Designing a nanobody against TsaE

The target is the bacterial tRNA threonylcarbamoyladenosine biosynthesis protein TsaE.

Target sequence: MASASNGWRRPAISTSVDTSSVEETHELGRRLGSALKAGDVVGLEGDLGTGKTELVRGIAEALEVTGSVHSPTFVLHHRYQGRLPIEHFDLYRLEGMAWVDTGLDEPAPDAVTLIEWPERAGVLNAWATTLIRLTSRSANQRRLTLVRGPDRVREVFEHAPRD

Starting nanobody, numbered sequentially along the chain: EVQLVESGGGLVQPGRSLTLSCAASGFTSEPNFSGWYRQAPGKQRELVAAIIPFLIAVADSVKGRFTISRDNAKNSIYLQMNSLRPEDTALYYCAIELDEDVGGGDSKSHLYWGQGTQVTVSS

Backbone model:
């Protein structure tokens, strides 16, 4: 009530983080992965080359995945095991595909679900508890915008590593 | 050893139906992906229909005509093709993706292909 009278403005809460390298995008992914819990569904929107897979690699590292994380070439889904299971979807190849509803299951409640190109499957997009939009600013510069997410994820974006 | 054997291809007239089957064997883990691809002469291989956890997808060009299904008891994947058109002429491949244990608690995904079955649609 009274704090507004002294002329102080609270800093604007950032919903975006800029990164200037693959390594910075990876580190943001690591911080995000440390904040994720079982049942979280993270959608990653963005064109090719905006850093989605590198963000996923950082998340996987934080969740202690010991194997390689790669973009699928012909497949839509990978499963990784870390301290939590990770269900990783890459829906890039579904452009020009229609979904057929066959009594879909819920997201795996014991896993973290990561969806690249979630907009290509509306059912999966609707599951996203966190949605991040990635844009390319230049060859090495990316902007990652939190469109929606729980407070613990929002705090990651508010306290992003220094550039 | 993982084996995928397609069957059911052949020469048919436009407007007819075919059912392709893919008998899968040599693994114990559940596939991450099951699908049918096709490749027409001089064209790139394209995804026609897929089953992934939670979802089924079909190419827009075959929507309403083709249906993919899986019978887990028989470890088989099917493609029901109705209202066939000359442009559906292609070599059809079954594909699955499995996690492969590479030791030390590591795994990686591997995509397996069948030999293909020819579908020819002509008058």
């Amino acid at each position: 009530m009274a704090s507004a009278s002294n002329g102080w403005r609270r800093p604007a809460i950032s919903t975006s983080v800029d990164t200037s390298s693959v390594e910075e995008t990876h580190e943001l992914g690591r911080r995000l992965g440390s904040a994720l819990k079982a049942g979280d569904v993270v959608g990653l929107e963005g064109d090719l080359g905006t850093g989605k897979t590198e963000l996923v690699r950082g998340i996987a590292e934080a969740l202690e995945v010991t194997g390689s994380v790669h973009s699928p070439t012909f497949v839509l889904h990978h499963r990784y095991q870390g301290r939590l299971p990770i269900e990783h979807f890459d829906l890039y190849r579904l452009e020009g595909m229609a979904w057929v509803d066959t009594g879909l299951d819920e997201p795996a409640p014991d896993a973290v679900t990561l969806i690249e190109w979630p907009e290509r499957a509306g059912v999966l997009n609707a599951w996203a508890t966190t949605l991040i939009r990635l844009t390319s600013r230049s060859a090495n510069q990316r902007r990652l915008t939190l469109v929606r997410g729980p407070d613990r994820v929002r705090e990651v974006f508010e306290h992003a590593p220094r550039d | 050893e993982v084996q995928l054997v397609e069957s059911g291809g052949g020469l048919v007239q436009p407007g007819r139906s075919l059912t392709l089957s893919c008998a899968a064997s040599g693994f114990t883990s559940e596939p991450n992906f099951s699908g049918w691809y096709r490749q027409a002469p001089g064209k790139q291989r394209e995804l026609v229909a897929a089953i992934i956890p939670f979802l089924i997808a079909v190419a827009d060009s075959v929507k309403g005509r083709f249906t993919i299904s899986r019978d887990n008891a028989k470890n088989s994947i099917y493609l029901q093709m109705n209202s066939l058109r000359p442009e559906d002429t292609a070599l059809y491949y079954c594909a699955i993706e499995l996690d492969e244990d590479v030791g030390g608690g590591d795994s990686k995904s591997h995509l397996y292909w069948g030999q293909g079955t020819q579908v020819t649609v002509s008058s």

All structures and binding outcomes here are computed predictions, not measurements.

Trial 1 makes two mutations in the binder, p.Asn32Tyr in CDR1 and p.Ala50Ser in CDR2. Asn32 only grazes the target's His77 and Arg79, and Ala50 its Leu76. The modelled interface deteriorates, so the starting design remains the reference, the best design so far. The variant cannot be placed reliably on the target, and neither mutation can be blamed alone.

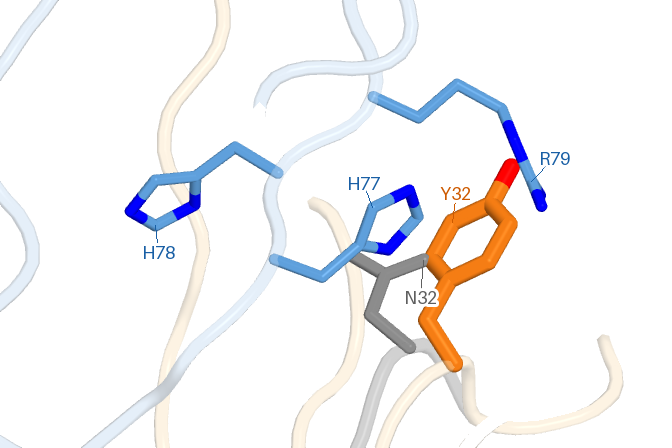
The p.Asn32Tyr variant is laid onto the earlier pose, with the old side chain gray, the new one orange, and target His77, His78 and Arg79 blue. The close-ups each come from a single predicted structure, whose polar contacts are dashed; only those that persist from model to model count as bonds in the text.

Trial 2 tests p.Leu55Val in CDR2, where leucine rests against target Trp99. The modelled interface deteriorates. No dependable pose emerges, but the shorter, beta-branched valine may fill this hydrophobic site less well.

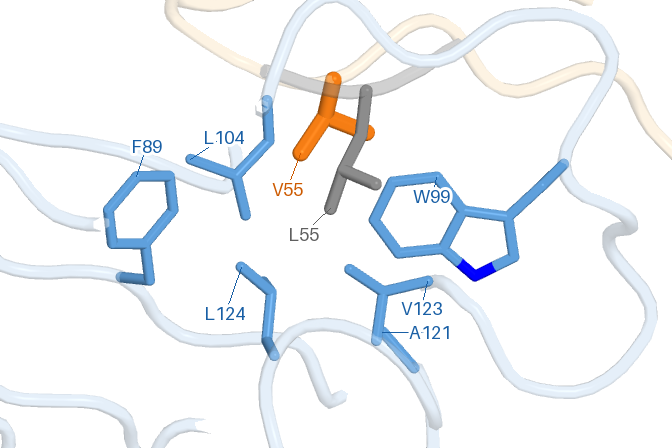
The p.Leu55Val site is shown with target Phe89, Trp99 and Leu124.

Trial 3 pairs p.Ile56Leu with p.Ala59Val in CDR2. Ile56 shares a backbone hydrogen bond with target Val100 and lies against Val100 and Thr102, while Ala59 brushes target Gly96 and Met97. With this pair, the modelled interface deteriorates. The binding mode is too uncertain to supply an explanation.

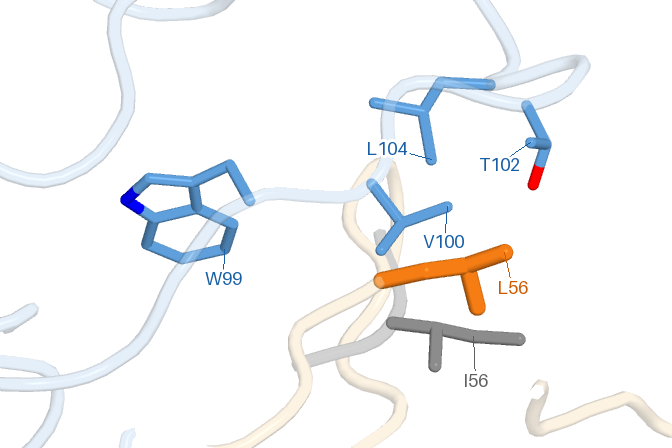
The p.Ile56Leu site appears with target Trp99, Val100 and Thr102.

Trial 4 combines p.Val58Tyr and p.Ala59Ser. Val58 hydrogen-bonds backbone to backbone with target Ala98 and leans on Val100, next to Ala59's faint contact with target Gly96 and Met97. Again the modelled interface deteriorates, with no trustworthy pose. Larger side chains might disturb the close approach of the two backbones.

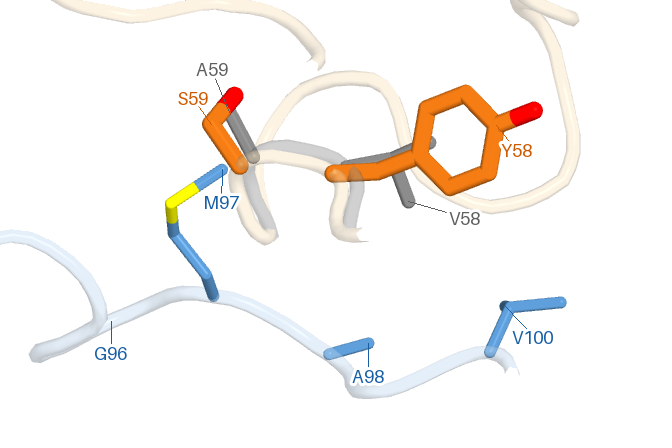
The mutations p.Val58Tyr and p.Ala59Ser are drawn with target Gly96, Met97, Ala98 and Val100.

Trial 5 introduces p.Asp99Gln in CDR3, where aspartate scarcely reaches target Arg79. The modelled interface improves, and the variant becomes the reference. Gln99 lies against target His78 and Arg79, hydrogen-bonding to the histidine and to the arginine's backbone. Elsewhere, binder Asn32 gains a hydrogen bond to the backbone of target His77. Glutamine is longer than aspartate and can both donate and accept hydrogen bonds, which probably matters more here than a negative charge near arginine.

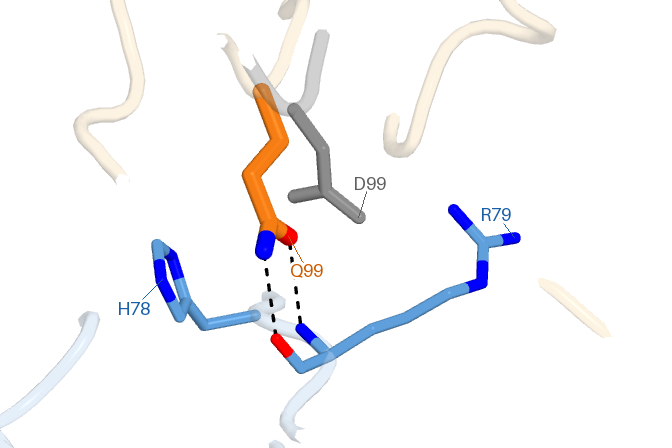
The p.Asp99Gln site is shown with target His78 and Arg79.

Trial 6 makes p.Pro53Gly and p.Ala57Phe in CDR2. Pro53 sits against target His77 and Phe89, and Ala57 against target Met97. Together they give an improved modelled interface, and both enter the reference. Gly53 hardly touches the target, but neighbouring Ile52 gains contact with target His77 and Leu94. Phe57 reaches target Leu94, Met97, Ala98, Trp99 and Ala121. A freer loop and better coverage of this hydrophobic patch could both contribute, and this trial cannot separate them.

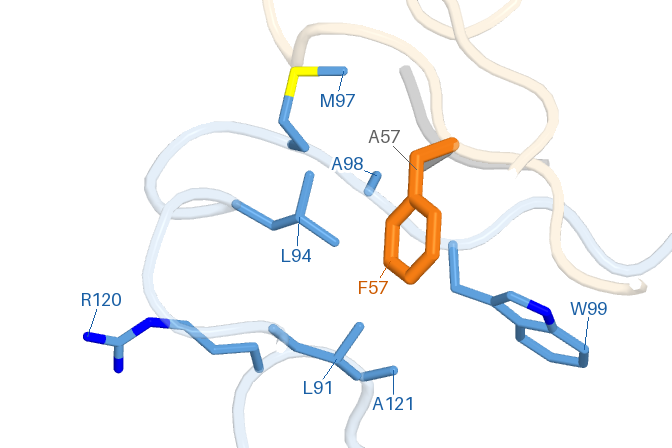
The p.Ala57Phe site appears among target Leu94, Met97, Trp99 and Ala121.

Trial 7 tests p.Phe54Lys with p.Val58Trp. Phe54 nestles against target Phe89, Glu106, Pro107 and Trp127, while Val58 meets target Ala98 and Val100. The modelled interface deteriorates sharply. Trp58 keeps the backbone bond to Ala98, but Lys54 leaves the aromatic site, and its backbone bonds to target Thr102 and Asp105. Losing the ring's packing is a likely cause, although the bulky tryptophan may contribute.

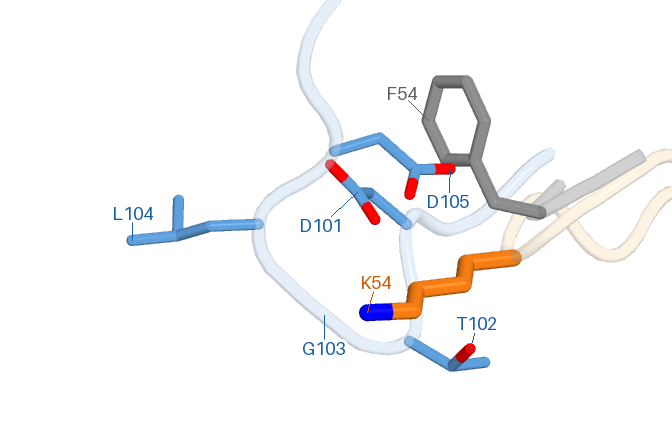
For p.Phe54Lys, the old binder is laid onto the new pose beside target Thr102, Gly103 and Asp105.

Trial 8 combines p.Glu30Asp in CDR1 with p.Phe57Val. The backbone of Glu30 hydrogen-bonds to target Arg79, and Phe57 covers the patch around target Met97. The modelled interface is essentially unchanged, so the reference stays. Asp30 adds a salt bridge to Arg79, while Val57 keeps target Leu94, Met97 and Ala98 but loses Trp99 and Ala121. These effects may cancel, or both may be small.

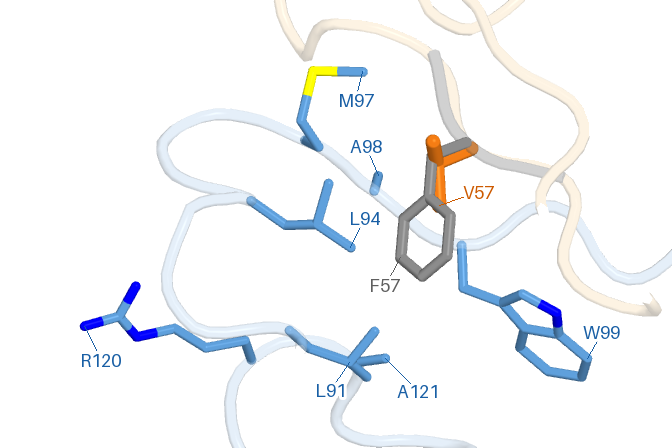
The p.Phe57Val site is drawn with target Leu94, Met97, Ala98 and Trp99.

Trial 9 pairs p.Phe57Val, at that same patch, with p.Lys108Glu in CDR3, where lysine has no lasting target contact. The modelled interface holds about level, and neither mutation is kept. Glu108 also stays unengaged, Val57 touches target Leu94 and Met97, and binder Leu55 regains contact with target Trp99. With trial 8, this suggests that a smaller hydrophobic residue can serve at position 57.

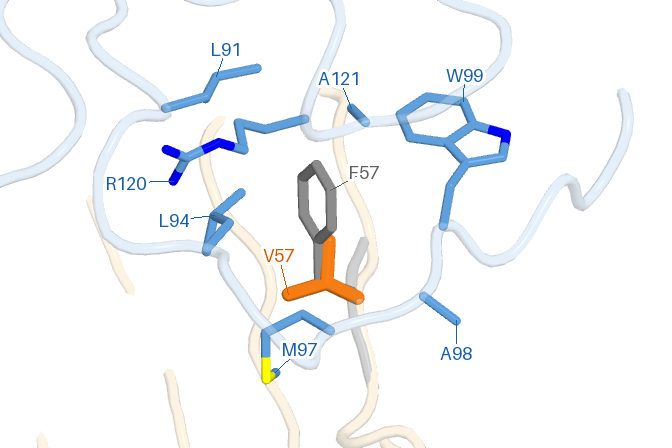
Target Leu91, Leu94, Met97 and Ala121 are shown around p.Phe57Val.

Trial 10 makes p.Phe57Tyr alone, adding a hydroxyl to the ring that contacts target Leu94, Met97, Ala98, Trp99 and Ala121. A large deterioration of the modelled interface follows. Tyr57 retains only Leu94, and binder Leu47 and Ile52 lose contacts too. The patch probably cannot accommodate the extra length or satisfy a buried polar group.

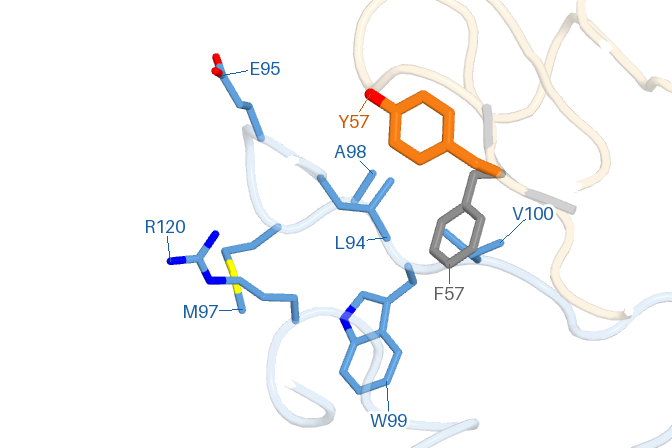
The p.Phe57Tyr site appears with target Leu94, Met97, Trp99 and Arg120.

Trial 11 applies p.Gly53Pro, restoring proline where glycine lightly touches target His77 and Phe89. The modelled interface deteriorates. Pro53 rests on His77, but binder Ile52 loses target Leu94. This reversal isolates a benefit of glycine in the present background, plausibly because its flexible backbone lets neighbouring side chains settle.

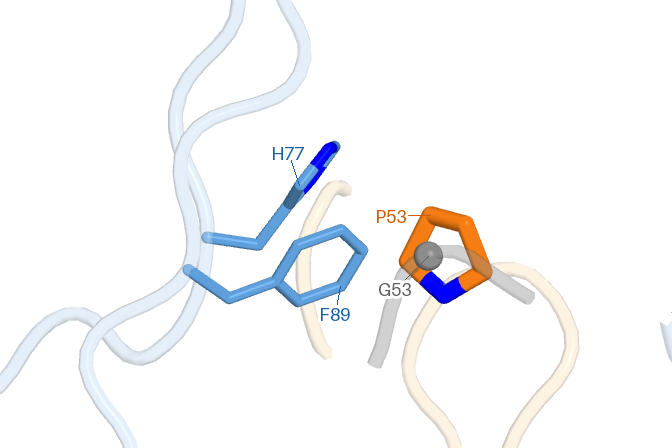
The p.Gly53Pro site is shown with target His77 and Phe89.

Trial 12 combines p.Glu30Asn and p.Ile56Leu. Glu30 bonds through its backbone to target Arg79, and Ile56 has both a backbone bond and packing with target Val100. The modelled interface improves, making this the new reference. Both backbone bonds persist, although Leu56 no longer packs against Val100. Binder Phe54, Phe57 and Ser109 gain contact with target Thr113, Leu91 and Val75, respectively. The benefit may come from a subtle repositioning, and neither mutation can take sole credit. Since leucine is accommodated here, the setback in trial 3 may reflect p.Ala59Val or the earlier background.

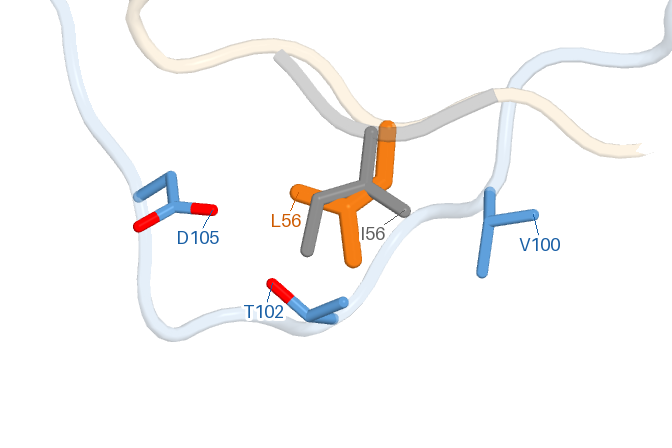
The p.Ile56Leu site is drawn with target Val100, Thr102 and Asp105.

Trial 13 tests p.Ser107Thr and p.Lys108Glu in CDR3. Ser107 hydrogen-bonds to target His78, while Lys108 has no steady partner. There is little change in the modelled interface, and the reference stands. Neither new residue holds a target contact, which suggests that the serine's hydrogen bond is dispensable.

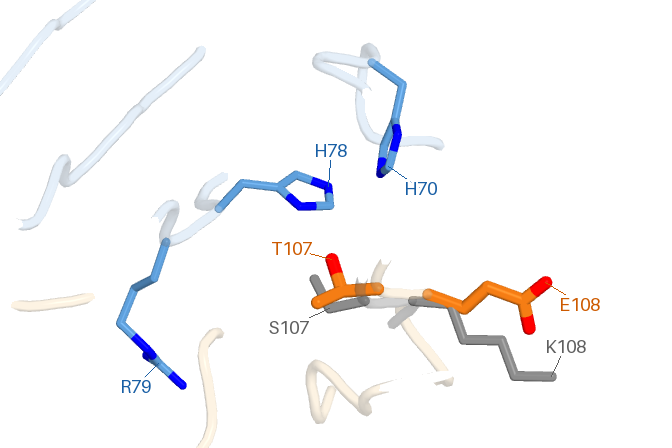
The mutations p.Ser107Thr and p.Lys108Glu appear with target His70, His78 and Arg79.

Trial 14 makes p.Asn32Asp and p.Leu55Val. Asn32 now hydrogen-bonds with target His77 and Arg79, and Leu55 lies against target Phe89, Leu91 and Trp127. The modelled interface deteriorates markedly. Asp32 still touches His77 but loses the hydrogen bonds, and binder Asn30 loses its bond to Arg79. Val55 keeps Trp127 but trades Phe89 and Leu91 for target Trp99. Aspartate lacks the amide's donor group and valine was already unfavorable in trial 2, so both may contribute.

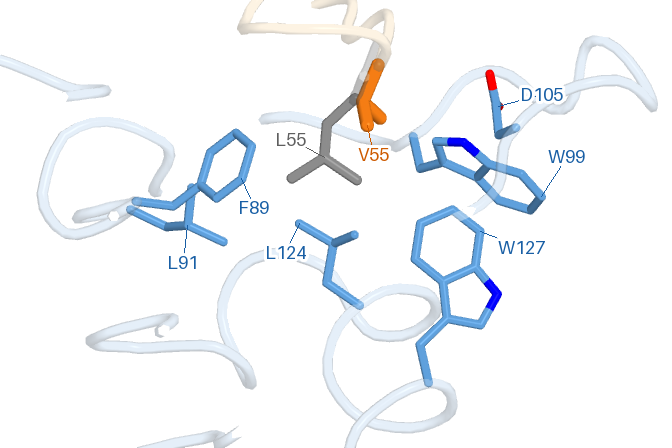
The p.Leu55Val site is shown among target Phe89, Leu91, Trp99 and Trp127.

Trial 15 pairs p.Ser34Met in CDR1 with p.Ser107Thr. Ser34 makes no persistent target contact, and Ser107 bonds to target His78. The modelled interface stays much the same, and neither mutation is carried forward. Met34 finds no partner either, while Thr107 this time keeps the bond. The outcome resembles trial 13, again suggesting that this bond matters little.

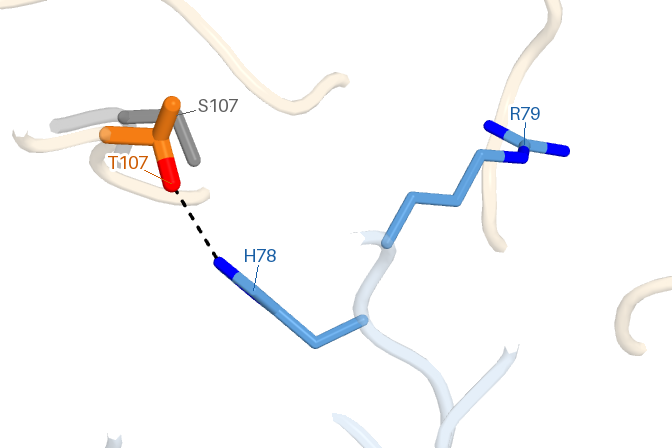
The p.Ser107Thr site is drawn with target His78 and Arg79.

Trial 16 combines p.Asn32Tyr and p.Phe54Leu. Asn32 bonds to target His77 and Arg79, and Phe54 contacts target Phe89, Glu106, Pro107, Thr113 and Trp127. Here the modelled interface deteriorates severely. Without a reliable pose the cause is uncertain, but losing either the compact amide or the aromatic ring would fit the earlier trials.

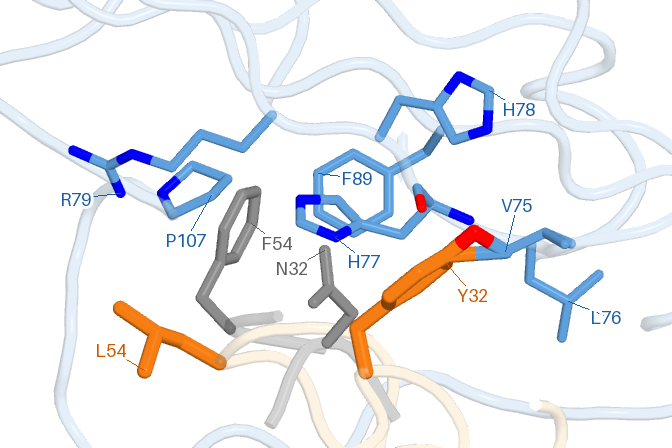
The mutations p.Asn32Tyr and p.Phe54Leu appear with target His77, Arg79, Phe89 and Pro107.

The best design overall comes from trial 12. It carries p.Glu30Asn, p.Pro53Gly, p.Ile56Leu, p.Ala57Phe and p.Asp99Gln, and its modelled interface is confidently predicted and greatly improved over the start.

Final nanobody: EVQLVESGGGLVQPGRSLTLSCAASGFTSNPNFSGWYRQAPGKQRELVAAIIGFLLFVADSVKGRFTISRDNAKNSIYLQMNSLRPEDTALYYCAIELQEDVGGGDSKSHLYWGQGTQVTVSS

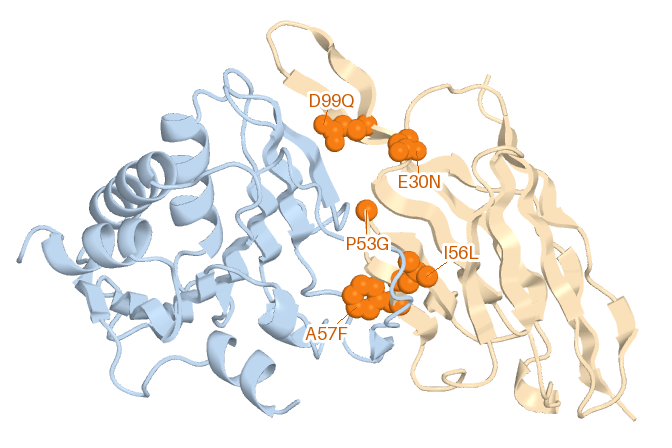
The whole final complex shows the target in pale blue and the binder in pale orange, with side chains that differ from the start as orange spheres.

Against this target, the predictions favor a hydrophobic CDR2. Binder Ile52, Phe54, Leu55 and Phe57 cover the surface around target Phe89, Leu91, Leu94, Met97 and Trp127. The favored pattern has flexible glycine at 53, phenylalanine at 54, leucine at 55 and a nonpolar side chain at 57, where valine appears to serve about as well as phenylalanine. Binder positions 56, 58 and 60 pair their backbones with target Val100, Ala98 and Gly96. Along target His77 to Arg79, the predictions favor neutral amides that can donate and accept hydrogen bonds, most clearly binder Gln99 and probably Asn32.

The binder substitutions to avoid, on these predictions, are proline at 53, valine at 55 and especially tyrosine at 57. Replacing Asn32 or Phe54, or enlarging residues 58 and 59, also looks unfavorable, although that evidence comes only from paired mutations. Binder positions 34, 107 and 108 tolerate the changes tried, with no predicted gain.